Student: The target is a PID domain-containing protein from Strongyloidea: MDFTFSTCYLGDTKVRFFERFDSHNNVTHESYRSNEENVVDQIENAQIDGILPVEANELQKVNVRVSKHGVWISRNVDSTTVDRIPLVNIVFSLAYDDGFNKYNVAMVVKARQYEPEYKCHVFQCNSLREADEFLRKIDHLFDSVVDTIERREAEECEWVDV

The starting nanobody, numbered sequentially rather than by an antibody scheme, is: QWQLVESGGGLVQAGGSLRLSCTASGFSISSAIMGWYRQTAGNEREWVAWIFNVLHSEYADSVKGRFTISRDNAKNTVYLQMNSLKPEDTAVYYCAAEPSRLAGSGANYYWGQGTPVTVSS

Predicted complex (target, then binder):
């Protein structure tokens, strides 16, 4: 069943997982950082650099449609499409406290023009409940589709590697 | 309480294969980013692989093409299939979990106890 809601959209930025490790692919106890922390750091650096805003204004409202096909983001003011993201391109999503009584949702997606990096959409929610509901809807869609994809990808991977 | 238990380690000849398993309890791996690390004596833990979902995995350059990470959400288990093993792959292998729902100020890495792998010449 489709789930549609309105939220505020800060924009997108590129993020890279490979740079979360030192140049030798090593993780020290002093430099352990989760994927979530690395993504948040990159978003906050983009905000410091002026690439992303810290707060959304009324013109940055979007409608988000979550369905079995993926996520469709459209502008509230004129319904123009910001992005259409197939479910299979969604790598992971997280919520974080922005430190100013807002909860942001970051959705990391594979996008060909960003390779080898990823595209990260950032939404600003007014409450933890709103952010958590967004994440739960995405996760729920994955439960069934991920199981089906896992069987197919395991078989395909064997053939490719042989 | 969150727990990760690794299994499947052992002694194997160079060129051989092993399959490691990591079973989680206390949380669902379907909402977590799962990974494998390894550690040799006297060194820091080295990242081996991450799995974000069935379509998105990342590997250290030293294991690409030889190792495959996979997940079975119904069994709450992550696997590391290790093929074409080399003596350099000898290490204690650790499973790691990162909750991906809410990032906090205290990063929550959860580690297993480790499973030793020895690859002999």
């Amino acid at each position: 069943m489709d789930f549609t809601f309105s939220t505020c959209y800060l924009g997108d930025t590129k993020v890279r997982f490979f740079e979360r490790f030192d140049s030798h692919n090593n993780v020290t106890h002093e430099s352990y950082r989760s994927n979530e922390e690395n993504v948040v750091d990159q978003i906050e650096n983009a905000q410091i650099d002026g690439i992303l805003p810290v707060e959304a204004n009324e013109l940055q409202k979007v409608n988000v449609r979550v369905s079995k096909h993926g996520v469709w983001i459209s502008r509230n003011v004129d319904s123009t499409t910001v992005d259409r993201i197939p479910l299979v391109n969604i790598v992971f999503s997280l919520a974080y406290d922005d430190g100013f009584n807002k909860y942001n949702v970051a959705m990391v997606v594979k996008a060909r023009q960003y390779e080898p990096e990823y595209k990260c959409h950032v939404f600003q929610c007014n409450s933890l409940r709103e952010a958590d509901e967004f994440l739960r809807k995405i996760d729920h869609l994955f439960d069934s589709v991920v199981d089906t994809i896992e069987r197919r990808e395991a078989e395909e991977c064997e053939w490719v590697d042989v | 309480q969150w727990q990760l238990v690794e299994s499947g380690g052992g002694l194997v000849q160079a060129g051989g294969s092993l399959r490691l398993s990591c079973t989680a309890s206390g949380f669902s791996i379907s909402s977590a980013i799962m990974g494998w690390y390894r550690q040799t004596a006297g060194n820091e833990r080295e990242w081996v692989a991450w799995i974000f979902n069935v379509l998105h995995s990342e590997y250290a350059d030293s294991v690409k093409g030889r190792f495959t990470i996979s997940r079975d959400n119904a069994k709450n288990t992550v696997y590391l299939q290790m093929n074409s093993l080399k003596p350099e792959d000898t290490a204690v292998y650790y499973c790691a979990a990162e909750p991906s729902r809410l990032a906090g100020s205290g990063a929550n890495y959860y580690w297993g106890q480790g499973t030793p792998v020895t690859v002999s010449s």

How does it sit?

Tutor: CDR2 lies against target V88, V91, F92 and the helix carrying F142. CDR3 bonds to the strand backbone at target A95 and reaches target N35, D132 and D139. All structures and outcomes here are computed, not measured.

Student: Claim: E58->Y with R101->V improves on the start, our incumbent. Agree?

Tutor: Disagree; predicted binding is far worse. The binder adopts a different pose. Its R101 salt bridges to target D132 and D139 vanish, and position 58 leaves target F18 and Y118 for F142 and V146. Losing a positive charge beside those aspartates may hurt, but neither change is isolated.

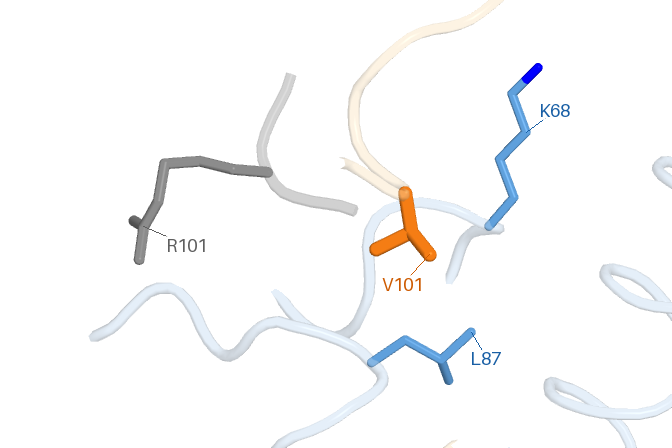
R101->V near target K68 and L87, with the old binder laid onto the new pose (old side chain gray, new orange, target blue). The close-ups each come from a single predicted structure, whose polar contacts are dashed; the text goes by what most predictions agree on, which may be fewer bonds.

Student: Suppose E98->D and S100->T were present. Would binding be poorer?

Tutor: No, it is predicted to be about as good, so the incumbent stays. The shorter D98 loses the hydrogen bonds to target N35, apparently at little cost. Binder position 100 hardly engages the target as either serine or threonine.

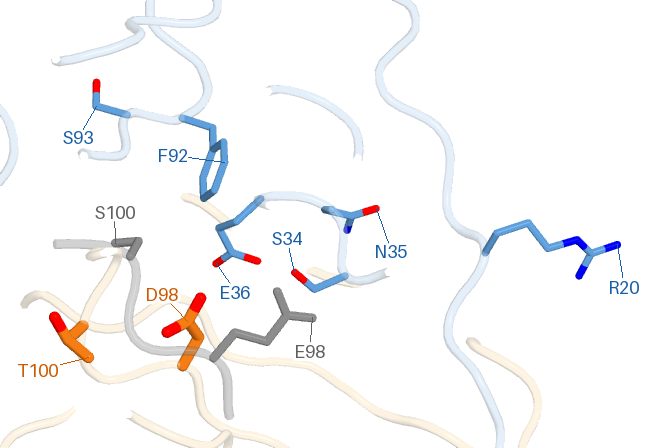
E98->D and S100->T near target S34, N35, E36 and S93.

Student: Should I prioritize E98->H?

Tutor: No; predicted binding falls sharply. Binder E98 rests against target S34 and bonds to N35, whereas this variant cannot be placed reliably. Since aspartate seems tolerated without those bonds, the bulky ring may be the trouble.

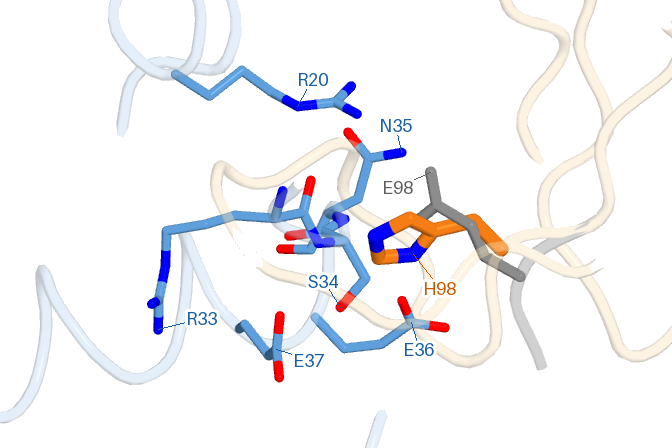
E98->H laid onto the earlier pose, near target S34, N35 and E36.

Student: Claim: L55->D with L102->D beats the incumbent. Agree?

Tutor: Disagree; modelled binding is far worse, with no dependable pose. Binder L55 covers target V88, and L102 meets target A95 and L128. Carboxylates are costly to bury against such nonpolar surfaces, so either change could be responsible.

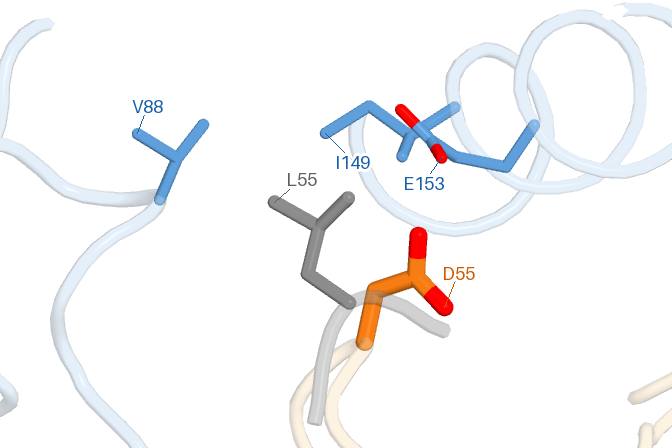
L55->D laid onto the earlier pose, near target V88, I149 and E153.

Student: Suppose we had N53->W. A poorer binder?

Tutor: Yes, it is predicted to be poorer. Binder N53 hydrogen-bonds to the backbone of target I90 and V91. Tryptophan keeps a V91 backbone bond and touches more, including target F92 and I138, but loses the I90 bond. Binder H56 also loses its bond to target V88. Polar fit may matter more here than bulk.

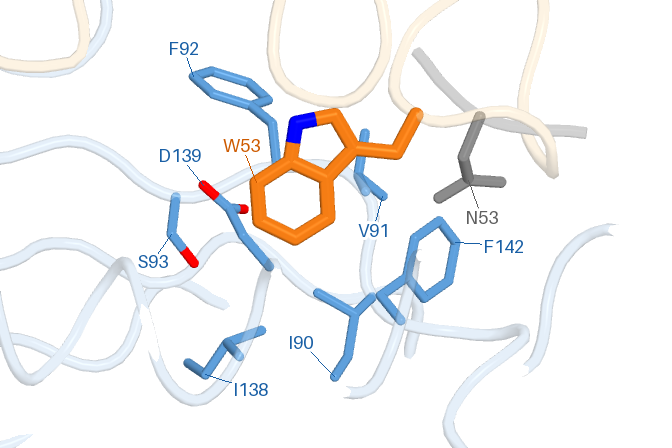
N53->W among target I90, V91, F92, I138 and F142.

Student: Does Y109->I deserve priority?

Tutor: Yes; predicted binding rises, making this the incumbent. Both side chains lie against target Y32 and S34, and some contacts elsewhere disappear, including binder R101's bridge to target D139. The contacts don't explain this gain.

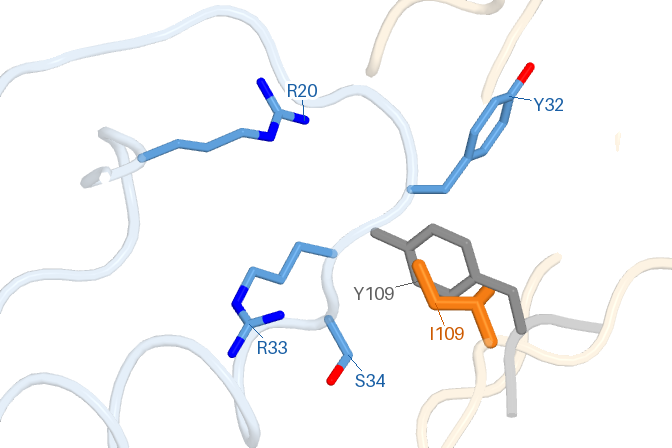
Y109->I beside target Y32 and S34.

Student: Claim: adding W50->L and E98->N improves binding. Agree?

Tutor: Disagree; it is predicted to worsen. Binder W50 leans on target N35, which leucine only grazes. Binder N98 still meets target S34 but loses the N35 bonds, and the pose shifts. Loosening both holds on N35 may be the cost.

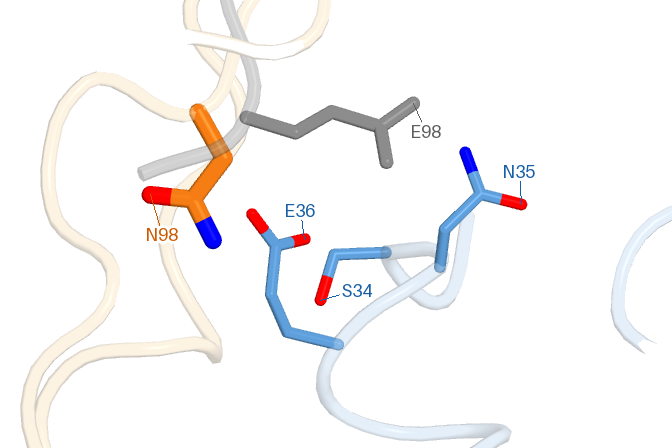
E98->N beside target S34, N35 and E36.

Student: Suppose L55->F and S100->R were present. Would binding suffer?

Tutor: No, modelled binding improves, and both carry forward. Binder F55 retains target V88, F142 and V145 and adds L87, plausibly filling that hydrophobic patch better. Binder R100 lies along target L135 and forms a salt bridge with D139. Either change could supply the gain.

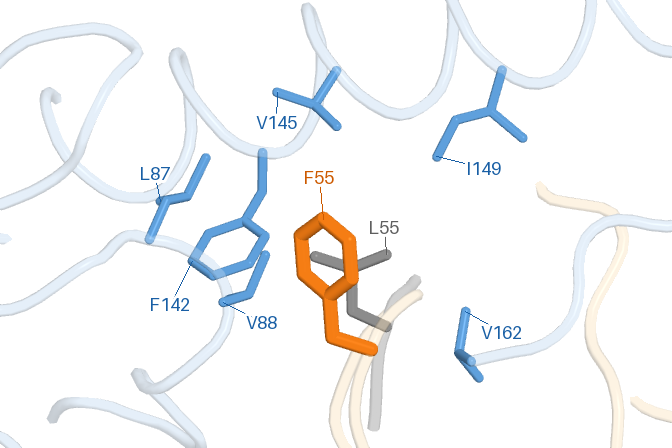
L55->F among target L87, V88, F142 and V145.

Student: Should I prioritize N53->K with E58->I?

Tutor: No; expected binding drops steeply. Binder K53 gains a salt bridge to target D139 but surrenders the bonds to I90 and V91. Binder I58 touches target F17, losing glutamate's links to target K110 and Y118. The new contacts apparently cannot replace the old polar ones.

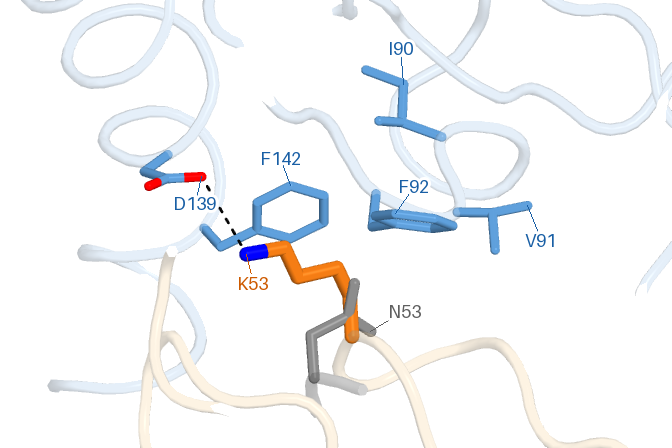
N53->K near target I90, V91, D139 and F142.

Student: Claim: P99->S with A103->I outdoes the incumbent. Agree?

Tutor: Agree; it is predicted to bind better and becomes the incumbent. Binder I103 keeps target Y103 and L128 and adds Y96 and D97, though a backbone bond to D132 goes. Binder S99 has no lasting contact. The larger hydrophobe may fit more snugly, or removing proline may let the loop settle.

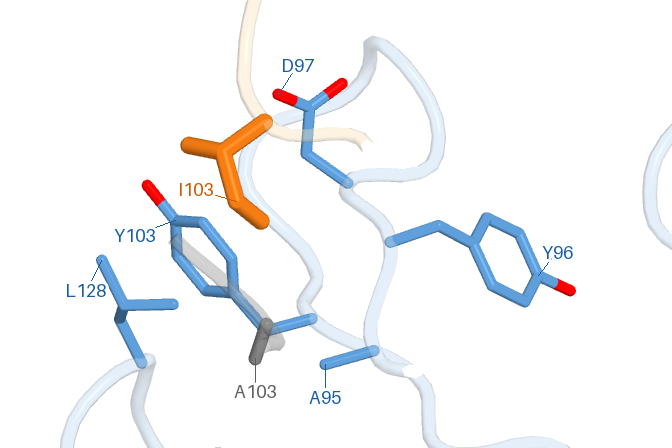
A103->I near target Y96, D97, Y103 and L128, with the old binder laid onto the new pose.

Student: Suppose we add W50->V and E98->N. Is the binder poorer?

Tutor: Yes, far poorer in the prediction. Valine gives up tryptophan's contact with target F18 and scarcely reaches N35. Binder N98 bonds to target S34 and E36 instead of Y32 and N35. Again the hold on N35 loosens, and again the two positions change together.

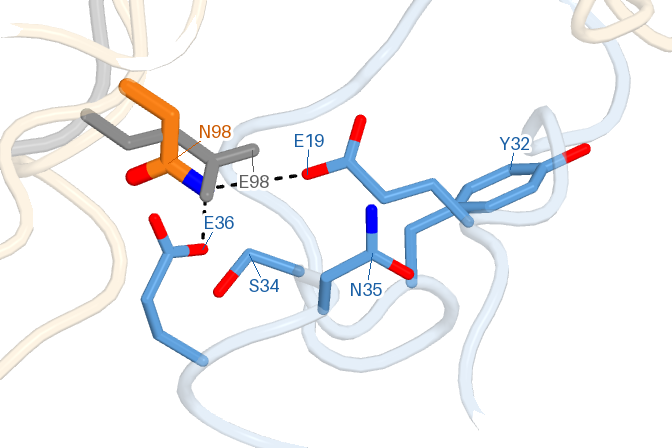
E98->N near target Y32, S34, N35 and E36.

Student: Would you prioritize N53->L with R100->K?

Tutor: No; computed binding falls a long way. Leucine nestles against the target strand but, like tryptophan, loses the bond to target I90. Lysine keeps the bridge to target D139 while dropping bonds to E36 and S93. This step alone cannot apportion the damage.

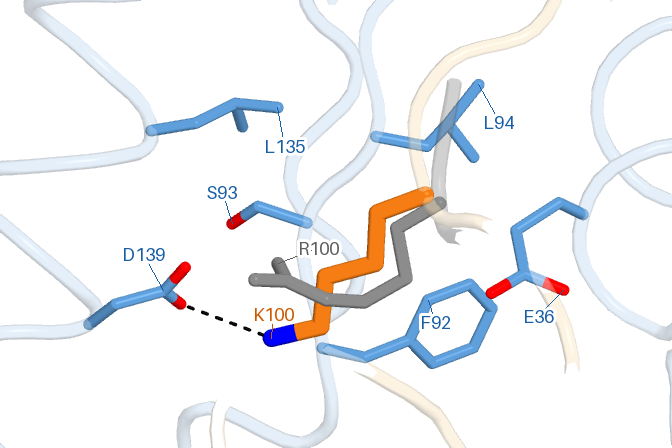
R100->K near target E36, S93, L94 and D139.

Student: Claim: E98->T with R100->K binds better than the incumbent. Agree?

Tutor: Disagree; the prediction is about equal, so neither is kept. Binder T98 loses target N35 but bonds to E36 and removes a clash of negative charges there, perhaps an even trade. Binder K100 holds target L94, A95 and D139. Lysine seems tolerable, which casts suspicion on N53->L in the previous step.

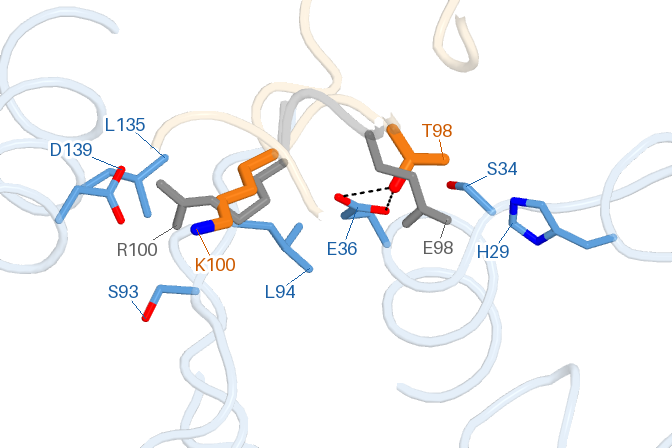
R100->K and E98->T near target S34, E36, L94 and D139.

Student: Suppose E98->G and N108->L were present. Would binding weaken?

Tutor: Yes, it is expected to weaken. Glycine has no side chain to bond with target Y32 and N35, while binder L108 trades a hydrogen bond to target S34 for contact with E37. Both remove polar links to one target segment, a plausible cause.

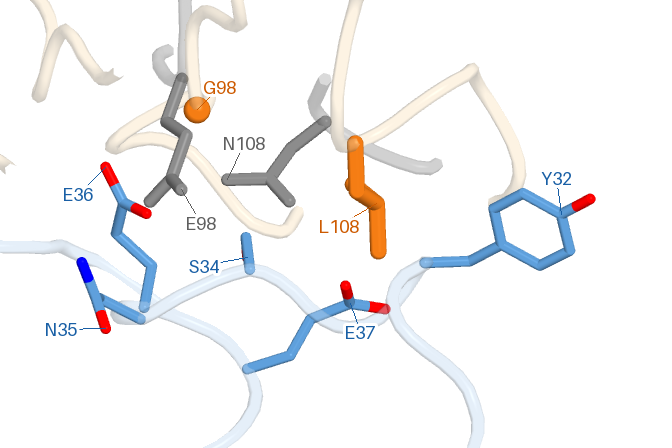
E98->G and N108->L near target Y32, S34, N35 and E37.

Student: Should I favor I33->Q with H56->R?

Tutor: No; predicted binding falls. Binder Q33 keeps target F92 and adds a bond to N35. Binder R56 preserves histidine's contacts but brings positive charge close to target K110. That repulsion may contribute, as may binder W50 losing target N35.

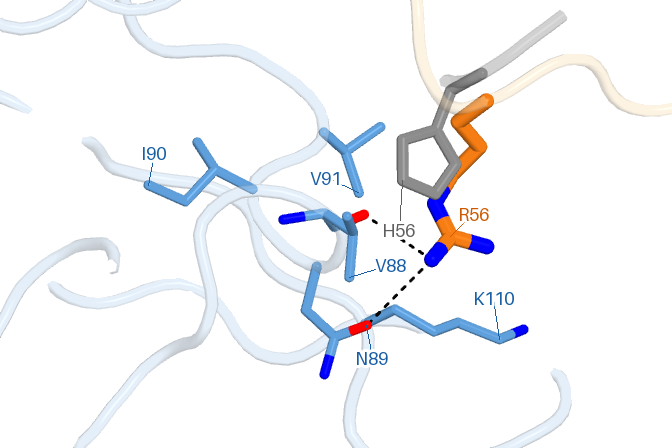
H56->R near target V88, V91 and K110.

Student: Claim: F55->Y with L102->G makes a better binder. Agree?

Tutor: Disagree; modelled binding is far worse, and the pose shifts. Binder Y55 loses target L87, F142 and V145, perhaps because its hydroxyl suits that patch poorly. Glycine loses leucine's contacts with target E36, E37, V40 and Y96, and its backbone pairing slips from target A95 and D97 to S93 and A95. Leucine may help keep the loop in register.

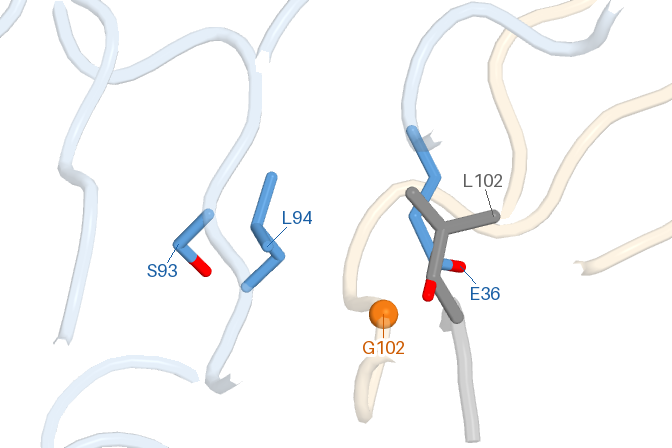
L102->G near target E36, S93 and L94, with the old binder laid onto the new pose.

Student: Which design comes out best?

Tutor: The one carrying L55->F, P99->S, S100->R, A103->I and Y109->I. Its interface is confidently modelled, and it is predicted to bind far better than the start: QWQLVESGGGLVQAGGSLRLSCTASGFSISSAIMGWYRQTAGNEREWVAWIFNVFHSEYADSVKGRFTISRDNAKNTVYLQMNSLKPEDTAVYYCAAESRRLIGSGANIYWGQGTPVTVSS

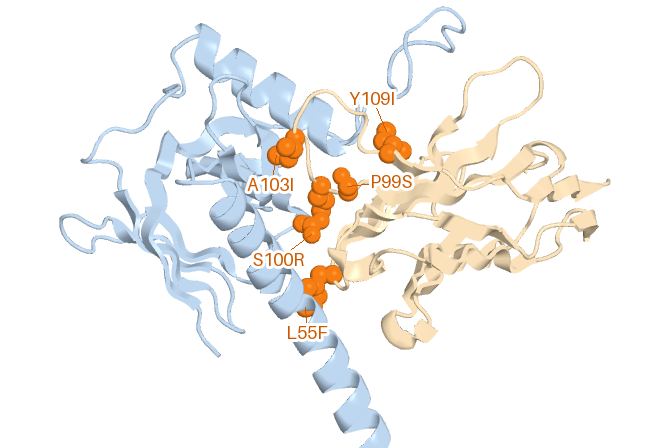
The final complex, target pale blue and binder pale orange, with side chains that differ from the start as orange spheres.

Student: So what does this target want from a binder?

Tutor: The predictions favor hydrophobic side chains around a core of backbone hydrogen bonds, though most evidence comes from paired changes. In CDR2, that means F55 in the patch around target V88 and F142, and a compact, polar N53 bonding to the strand edge, with W50, H56 and E58 retained.

In CDR3, they favor L102 and I103 along target A95 to D97, positive residues at 100 and 101 facing target D139 and D132, and I109 against target Y32. Binder position 98 suits glutamate, with aspartate and threonine tolerated in the pairs tried.

They disfavor histidine at binder position 98 and larger replacements for N53. Less certainly, they argue against aspartates at 55 and 102, tyrosine at 55 with glycine at 102, shrinking W50 alongside E98->N, and arginine beside target K110.